# Nanobody side chains against a putative pterin-4-alpha-carbinolamine dehydratase

The surface this nanobody covers is a patch of beta strands, bordered by loops and a short stretch of helix, where aromatic rings lie among threonines and acidic side chains. It belongs to a putative pterin-4-alpha-carbinolamine dehydratase from Litorimonas taeanensis, and the sequence may represent just one domain.

Target: METLNPKDVAQDLDGWTGGDDFITKVFRFDDFAQAFGWMTQIAIIADKMDHHPEWFNVYNRVDVTLTTHDAGGVTEKDVTLAKAMEKAAT

Starting nanobody: EVQLVESGGGLVQPGGSLRLSCVGSGRTLGVNPIGWYRQAPGQEPEFLARIFLSGYTRYADSVKGRFTISRDLAKSTVYLQMDYLKPEDTAVYYCNAYLVRTGTDAWGQGTQVTVSS

Structure prediction before any mutation:
Amino acid sequence: METLNPKDVAQDLDGWTGGDDFITKVFRFDDFAQAFGWMTQIAIIADKMDHHPEWFNVYNRVDVTLTTHDAGGVTEKDVTLAKAMEKAAT
Amino acid sequence: EVQLVESGGGLVQPGGSLRLSCVGSGRTLGVNPIGWYRQAPGQEPEFLARIFLSGYTRYADSVKGRFTISRDLAKSTVYLQMDYLKPEDTAVYYCNAYLVRTGTDAWGQGTQVTVSS
Repeated sequence: METLNPKDVAQDLDGWTGGDDFITKVFRFDDFAQAFGWMTQIAIIADKMDHHPEWFNVYNRVDVTLTTHDAGGVTEKDVTLAKAMEKAAT
Repeated sequence: EVQLVESGGGLVQPGGSLRLSCVGSGRTLGVNPIGWYRQAPGQEPEFLARIFLSGYTRYADSVKGRFTISRDLAKSTVYLQMDYLKPEDTAVYYCNAYLVRTGTDAWGQGTQVTVSS
């Protein structure tokens, strides 16, 4: 699986930033129930893809890091999951 | 405030070993990607190793098999074990946290490692 340039990927996504070998975004919701509900929706998608985010939740905030460990960087799997995260957060 | 403090540098003979420590404030080391970098005079900084929130690790090819990143979150510490050190490993070693919350890097002050006969 080919790796992508994280900064180029982040430019094409809304609100994401690119590190050297990962992309990140902070999602914010109205409260904990909304944040956790969103995480549950994403968990179903991630499970189907067999591709999972690294993320941290406190109250209404979810800090997300995406990378493909087997590839050593950011791949189309990360982009696909990022787009699903965006769609579910609308 | 995010604070990262490196320690454990020093003078070591070729072939020797050294363990660097990076102590981080609060939950910084458990919620962000953490990396080790080094910089020799007149050179660009070089990525060495990263540990992700999950505990997964990644290494630069130049140090695979010789350097190991690890952590002890109970002590708020990330380590870099360096084995089979060579003179070309001489540099200032920096701990880095990529702060997901702000999209910015935090750096420690650096610790000098000198590999010499």

Every structure and binding effect here is computed, not measured. Residues are numbered sequentially along each chain, without an antibody numbering scheme. All swaps are in the binder, and each step is compared with the working design, the best one so far.

## Leu53Val + Ser54Asn

Is there any binding benefit from Leu53Val + Ser54Asn? None; the pair is a large predicted liability. Both CDR2 residues make backbone hydrogen bonds to target Glu54. Leu53 also rests on target Trp55, while the Ser54 side chain adds another bond to the glutamate. The variant cannot be placed reliably, so its own contacts are unknown.

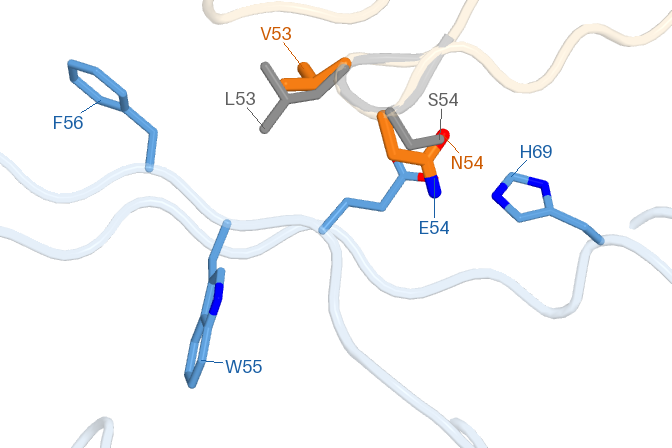
Leu53Val + Ser54Asn overlaid on the earlier pose near target Glu54 and Trp55, with old side chains gray, new ones orange and target residues blue. Throughout, dashed lines are the polar contacts of just the one model drawn; the discussion ignores those that don't recur across predictions.

## Arg27Ser + Tyr98Phe

Will Arg27Ser + Tyr98Phe let the binder engage the target more strongly? No, far less strongly, the model predicts, and it finds no dependable pose. Arg27 in CDR1 leans on target Phe56. Tyr98 in CDR3 covers target Phe22 and Thr24 and hydrogen-bonds to Thr17, using a hydroxyl that phenylalanine lacks.

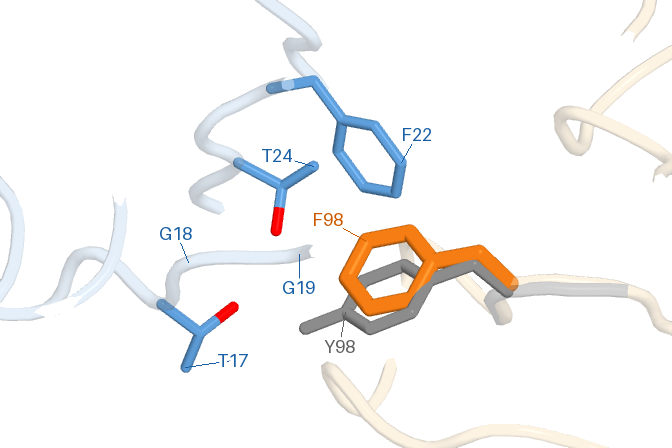
Tyr98Phe overlaid on the earlier pose near target Thr17, Phe22 and Thr24.

## Arg58Ser + Tyr98Phe

Should Arg58Ser + Tyr98Phe be avoided? Yes, predicted binding drops sharply, and the pose becomes uncertain. Arg58 in CDR2 forms a salt bridge with target Asp21 and hydrogen-bonds to its backbone, Thr67 and His69. Serine is probably too short for that network, though the lost Tyr98 hydroxyl may also matter.

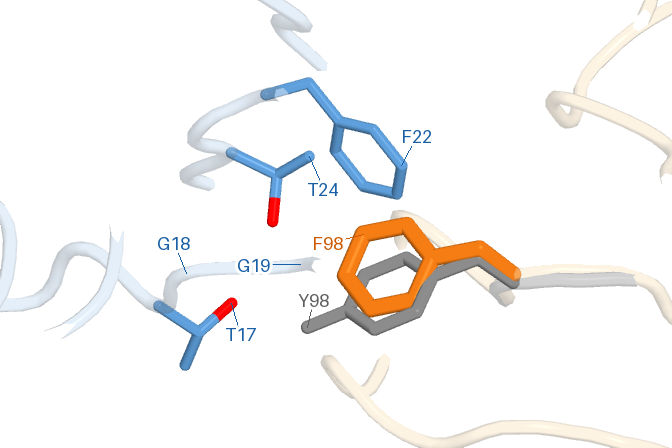
Tyr98Phe overlaid on the earlier pose beside target Thr17, Phe22 and Thr24.

## Leu53Ser + Tyr56Leu

Is the Leu53Ser + Tyr56Leu variant a weaker or stronger partner? Much weaker, it appears from the model, with no settled placement. Serine offers little nonpolar surface to target Trp55, and leucine replaces the CDR2 ring lying against target His69. Either change could be responsible.

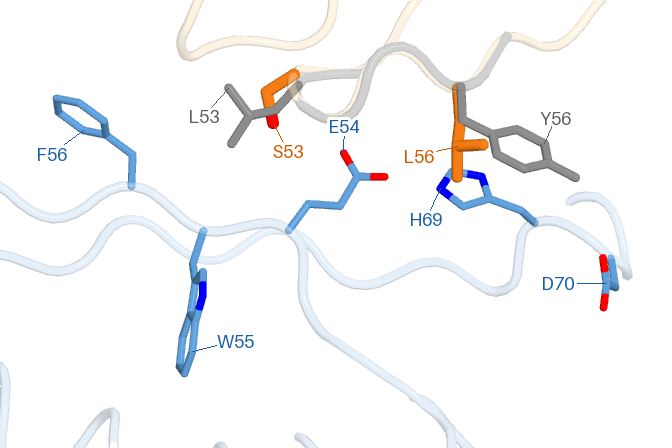
Leu53Ser + Tyr56Leu overlaid on the earlier pose near target Trp55 and His69.

## Tyr56Lys + Arg58Tyr

Tyr56Lys + Arg58Tyr would impair recognition of the target: true? True, predicted recognition is severely impaired, and no trustworthy pose emerges. Both original residues meet target His69. Tyrosine cannot reproduce the salt bridge to target Asp21, and a lysine two positions away apparently does not compensate.

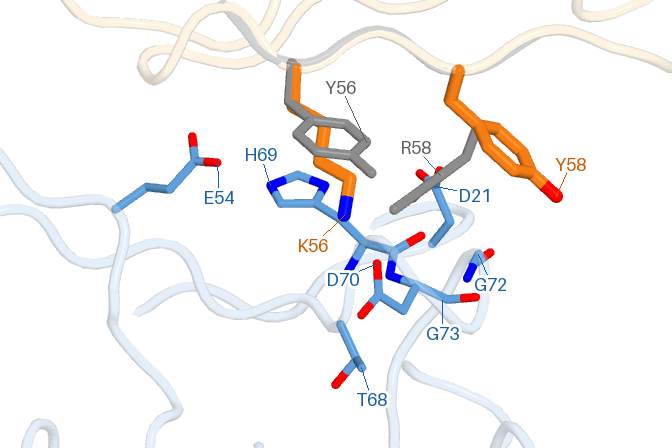
Tyr56Lys + Arg58Tyr overlaid on the earlier pose near target Asp21 and His69.

## Arg50Leu + Gly103Tyr

Does Arg50Leu + Gly103Tyr bring any benefit? None; the computed penalty is large and the placement unresolved. Arg50 in CDR2 pairs with target Asp20 and Asp21 and lies against Phe22, so leucine removes a charge facing two acids. Tyrosine also adds bulk where CDR3's Gly103 only grazes target Thr17.

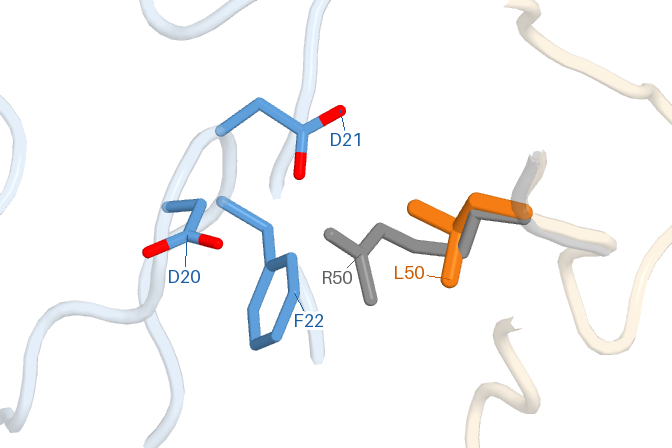
Arg50Leu overlaid on the earlier pose near target Asp20, Asp21 and Phe22.

## Val31Ile + Tyr56Arg

Will Val31Ile + Tyr56Arg strengthen engagement? Yes, predicted binding is stronger, and both swaps enter the working design. Ile31 in CDR1 touches target Phe56 as valine did, and Arg56 takes over the contact with target His69. A larger nonpolar group and a positive charge near acidic residues may help, but the unchanged partners do not explain the gain.

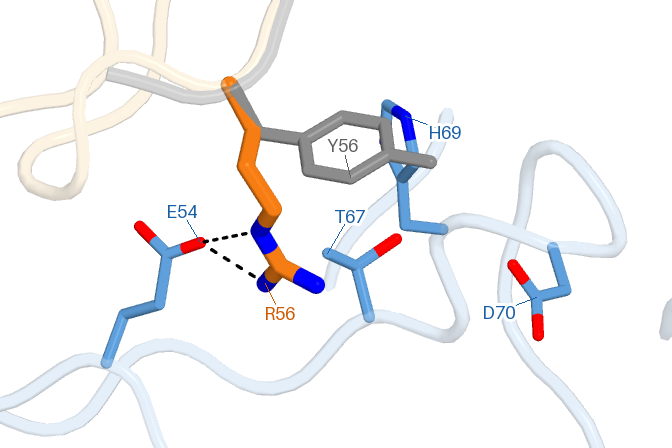
Tyr56Arg with target Glu54, His69 and Asp70.

## Pro33Ser + Arg56Leu

Should Pro33Ser + Arg56Leu be avoided? Yes, modelled binding falls steeply, leaving no reliable pose. Pro33 in CDR1 sets its rigid ring against target Phe22, whereas serine is polar and more flexible. Leucine simultaneously replaces the arginine against target His69, so the two effects cannot be separated.

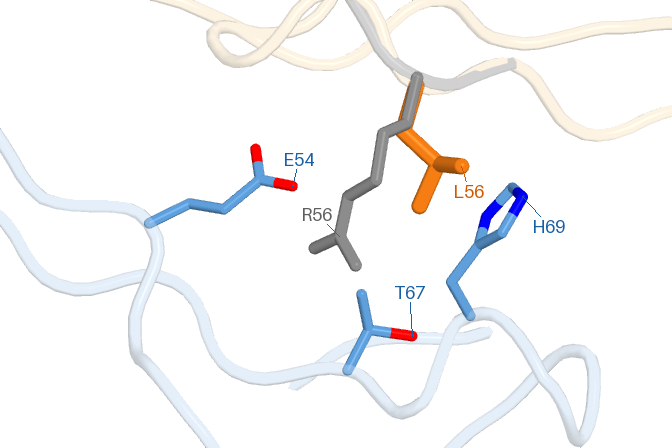
Arg56Leu overlaid on the earlier pose near target Glu54 and His69.

## Phe52Trp + Tyr98Thr

Does Phe52Trp + Tyr98Thr make a weaker or stronger partner? A far weaker one, by prediction. Phe52 in CDR2 touches target Phe22, Glu54, Thr65 and Thr67. Tryptophan gains Asp21 and His69 but gives up Phe22 and Thr65, suggesting that the larger ring sits differently. Thr98 keeps target Phe22 but no longer reaches Thr24.

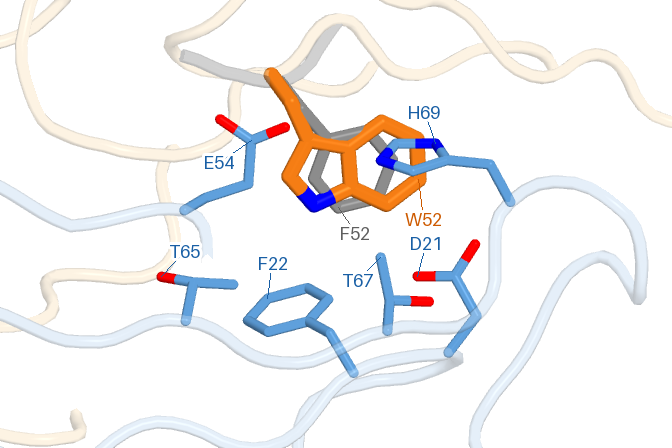
Phe52Trp with target Asp21, Phe22, Thr65 and His69.

## Leu53Glu + Thr57Asn

Is it true that Leu53Glu + Thr57Asn would impair recognition? True, the predicted loss is large, and the binder's position is unclear. Thr57 in CDR2 has no lasting target contact. Suspicion therefore falls on Glu53, which would replace a nonpolar contact with target Trp55 and bring negative charge near target Glu54.

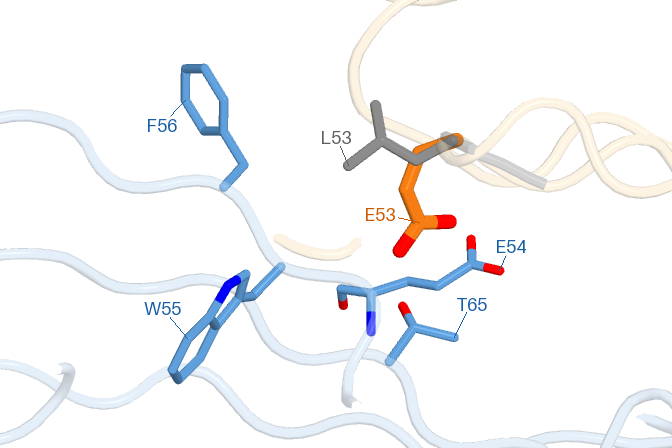
Leu53Glu overlaid on the earlier pose near target Glu54 and Trp55.

## Pro33Arg + Arg56Ser

Is anything gained from Pro33Arg + Arg56Ser? No, the pair is a heavy predicted liability, without a credible pose. A long, charged chain replaces the compact proline against target Phe22, while serine may be too short to reach target His69.

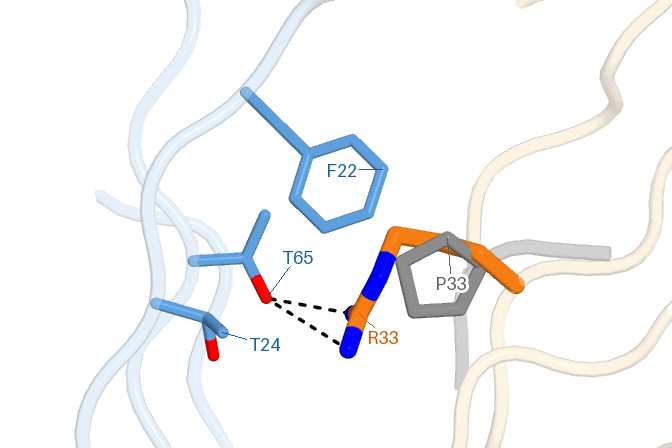
Pro33Arg with target Phe22, Thr24 and Thr65.

## Leu53Ile + Arg101Ala

Will Leu53Ile + Arg101Ala let the binder hold on more strongly? Yes, the model predicts so, and both swaps are kept. Ile53 preserves the backbone bond to target Glu54 and the Trp55 contact, and now also presses against that glutamate. Arg101 in CDR3 sat against the like-charged target Arg61, whereas alanine only brushes Val26, Arg61 and Asp63. Closer fit, reduced repulsion or both may account for the gain.

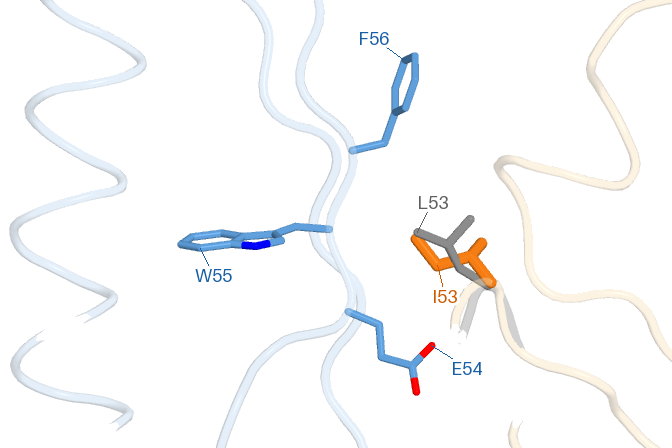
Leu53Ile with target Glu54, Trp55 and Phe56.

## Ile53His + Tyr98Gln

Should Ile53His + Tyr98Gln be avoided? Yes, computed binding drops greatly, and no convincing pose remains. Histidine puts a polar ring where isoleucine meets target Glu54 and Trp55. Glutamine removes the aromatic face covering target Phe22 and Thr24.

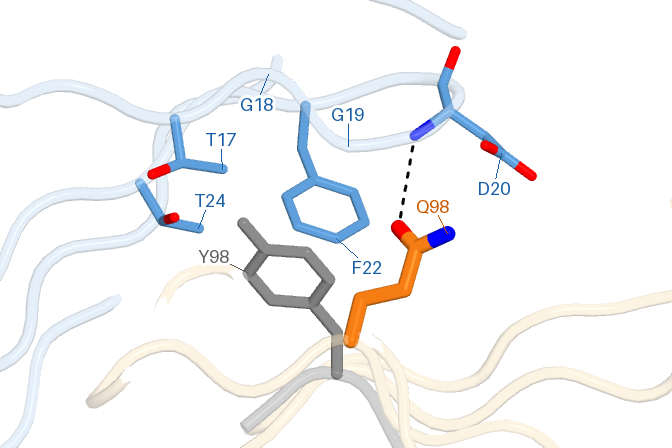
Tyr98Gln with target Thr17, Phe22 and Thr24.

## Arg27His + Phe52Tyr

Is the Arg27His + Phe52Tyr variant weaker or stronger? Weaker, the model suggests. His27 loses arginine's by now faint contact with target Phe56. Tyr52 keeps the ring's partners and adds a hydrogen bond to target Asp21. However, binder Arg58 trades its bonds to target Thr67 and the Asp21 backbone for one to the Gly72 backbone, and binder Tyr37 stops nestling against target Asp20. The added hydroxyl may disturb more than it contributes.

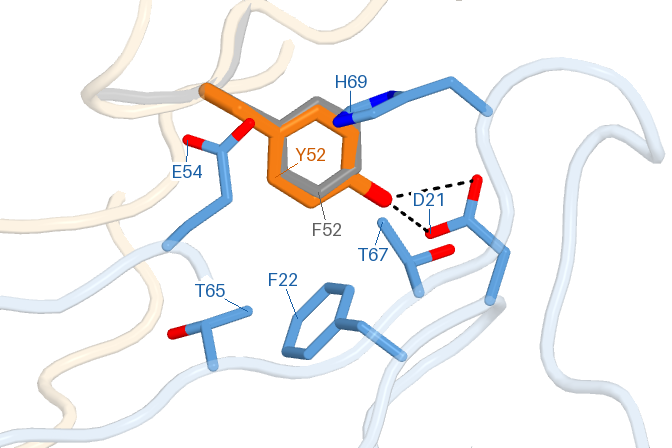
Phe52Tyr with target Asp21, Phe22, Thr67 and His69.

## Arg58Gly + Ala101Leu

Arg58Gly + Ala101Leu would impair recognition: true? True, and the predicted damage is large. Gly58 retains none of arginine's contacts with target Asp21, Thr67, His69 and Gly72. Leu101 reaches target Arg61 and binder Arg50 settles against target Asp21, but these additions apparently cannot replace the network.

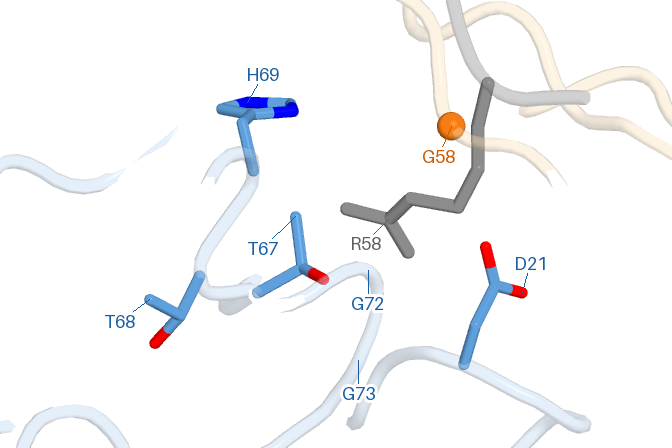
Arg58Gly with target Asp21, Thr67, His69 and Gly72.

## Ser54Lys + Gly103Val

Does binding benefit from Ser54Lys + Gly103Val? No, the model predicts a major loss. Lys54 keeps the backbone bond to target Glu54 and lies against it, but loses serine's side-chain bond and forms no salt bridge. Val103 contacts target Thr17 more fully, while binder Tyr37 loses its close fit with target Asp20. An opposite charge nearby does not guarantee a useful pairing.

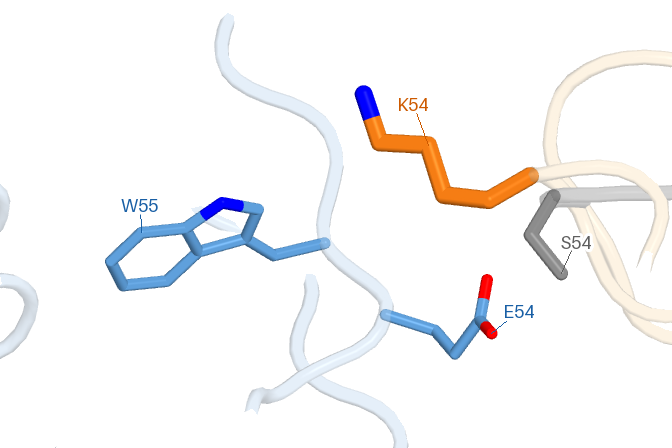
Ser54Lys with target Glu54 and Trp55.

## Pro33Leu + Arg58Ser

Will Pro33Leu + Arg58Ser tighten engagement? No, it is predicted to be far weaker, with the pose in doubt. Leucine stays nonpolar beside target Phe22 but lacks proline's backbone constraint. Serine again removes the charge facing target Asp21, so leucine's own effect is unknown.

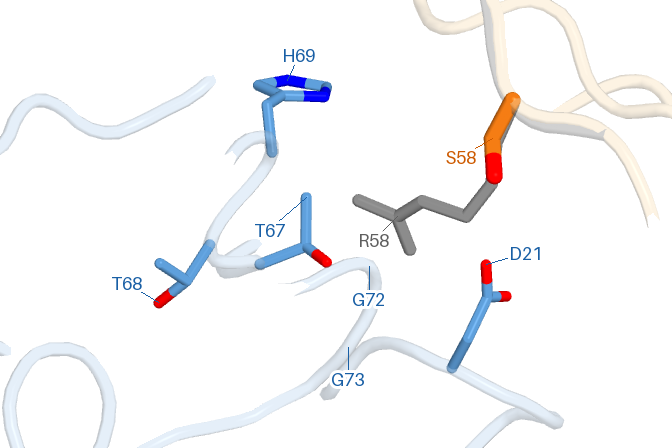
Arg58Ser overlaid on the earlier pose near target Asp21, Thr67 and His69.

## Tyr98His + Asp105Asn

Should Tyr98His + Asp105Asn be avoided? No, it boosts predicted binding, and both swaps join the working design. At this stage Tyr98 only rests on target Phe22 and Thr24. Histidine keeps both contacts, touches Thr17 and hydrogen-bonds to Thr24, while binder Ser54 draws against target Glu54. Position 105 in CDR3 makes no steady contact before or after, though removing its charge could help near this acidic surface.

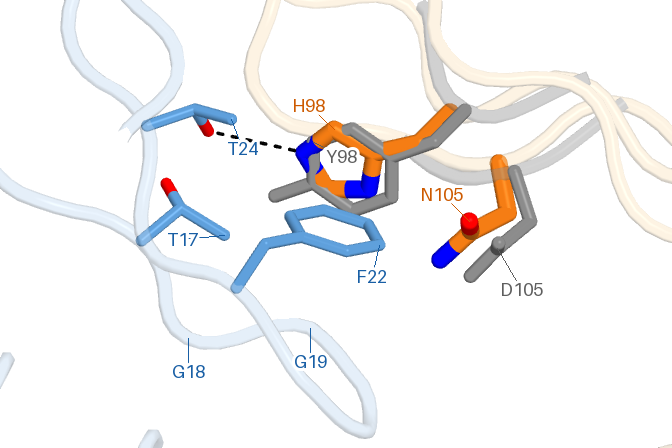
Tyr98His + Asp105Asn with target Thr17, Phe22 and Thr24.

## Ser54Gly + Arg58Val

Does Ser54Gly + Arg58Val give a weaker or stronger partner? Much weaker, by the model's estimate. Gly54 keeps only the backbone bond to target Glu54. Val58 touches target Asp21 and Gly72 but loses the salt bridge and hydrogen bonds. Elsewhere, binder Pro33 leaves target Phe22, and Ile53 and His98 lose their hydrogen bonds. New nonpolar contacts, including binder Ile53 with target Phe56, apparently fail to compensate.

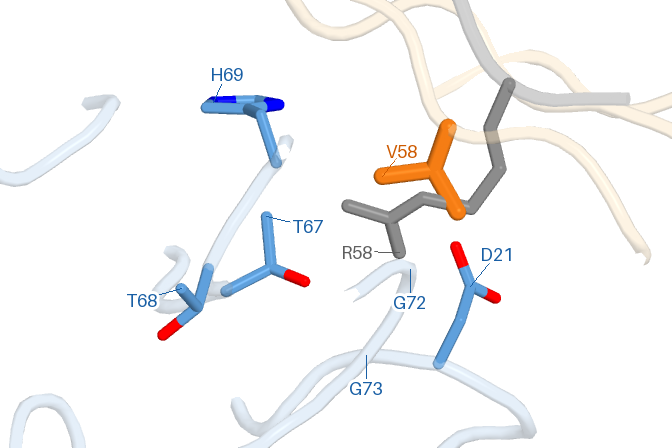
Arg58Val with target Asp21, Thr67, His69 and Gly72.

## The resulting design and what the target wants

The best design carries Val31Ile + Leu53Ile + Tyr56Arg + Tyr98His + Arg101Ala + Asp105Asn. Its interface is confidently modelled, and its predicted binding is far better than at the start.

Final nanobody: EVQLVESGGGLVQPGGSLRLSCVGSGRTLGINPIGWYRQAPGQEPEFLARIFISGRTRYADSVKGRFTISRDLAKSTVYLQMDYLKPEDTAVYYCNAHLVATGTNAWGQGTQVTVSS

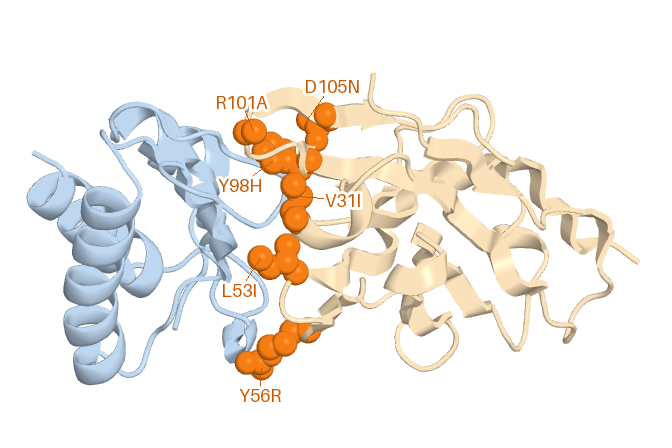
The whole final complex, with the target pale blue, the binder pale orange and side chains that differ from the start as orange spheres.

Because the swaps came in pairs, preferences at single positions are inferences. At the target's acidic loop, the predictions favor binder Arg50 and Arg58 pairing with Asp21, and framework Tyr37 hydrogen-bonding to Asp20. Arg58 also bonds to target Thr67 and His69, and every variant replacing it fares much worse.

Around target Phe22, they favor the compact binder Pro33, an unmodified Phe52 ring and a ring with a polar group at 98, where histidine bonds to target Thr24. Binder Val100 adds contact with target Thr24 and Asp63. Along the strand bearing target Glu54 and Phe56, they favor nonpolar isoleucines at binder positions 31 and 53 and a small hydrogen-bonding serine at 54. Arginine at binder position 56 suits target His69.

The predictions argue against removing the arginines that face Asp21, replacing Pro33 or Ser54, enlarging the ring at 52, making 53 polar or adding bulk at 103. They also suggest keeping binder position 101 small and uncharged, so that no positive charge faces target Arg61.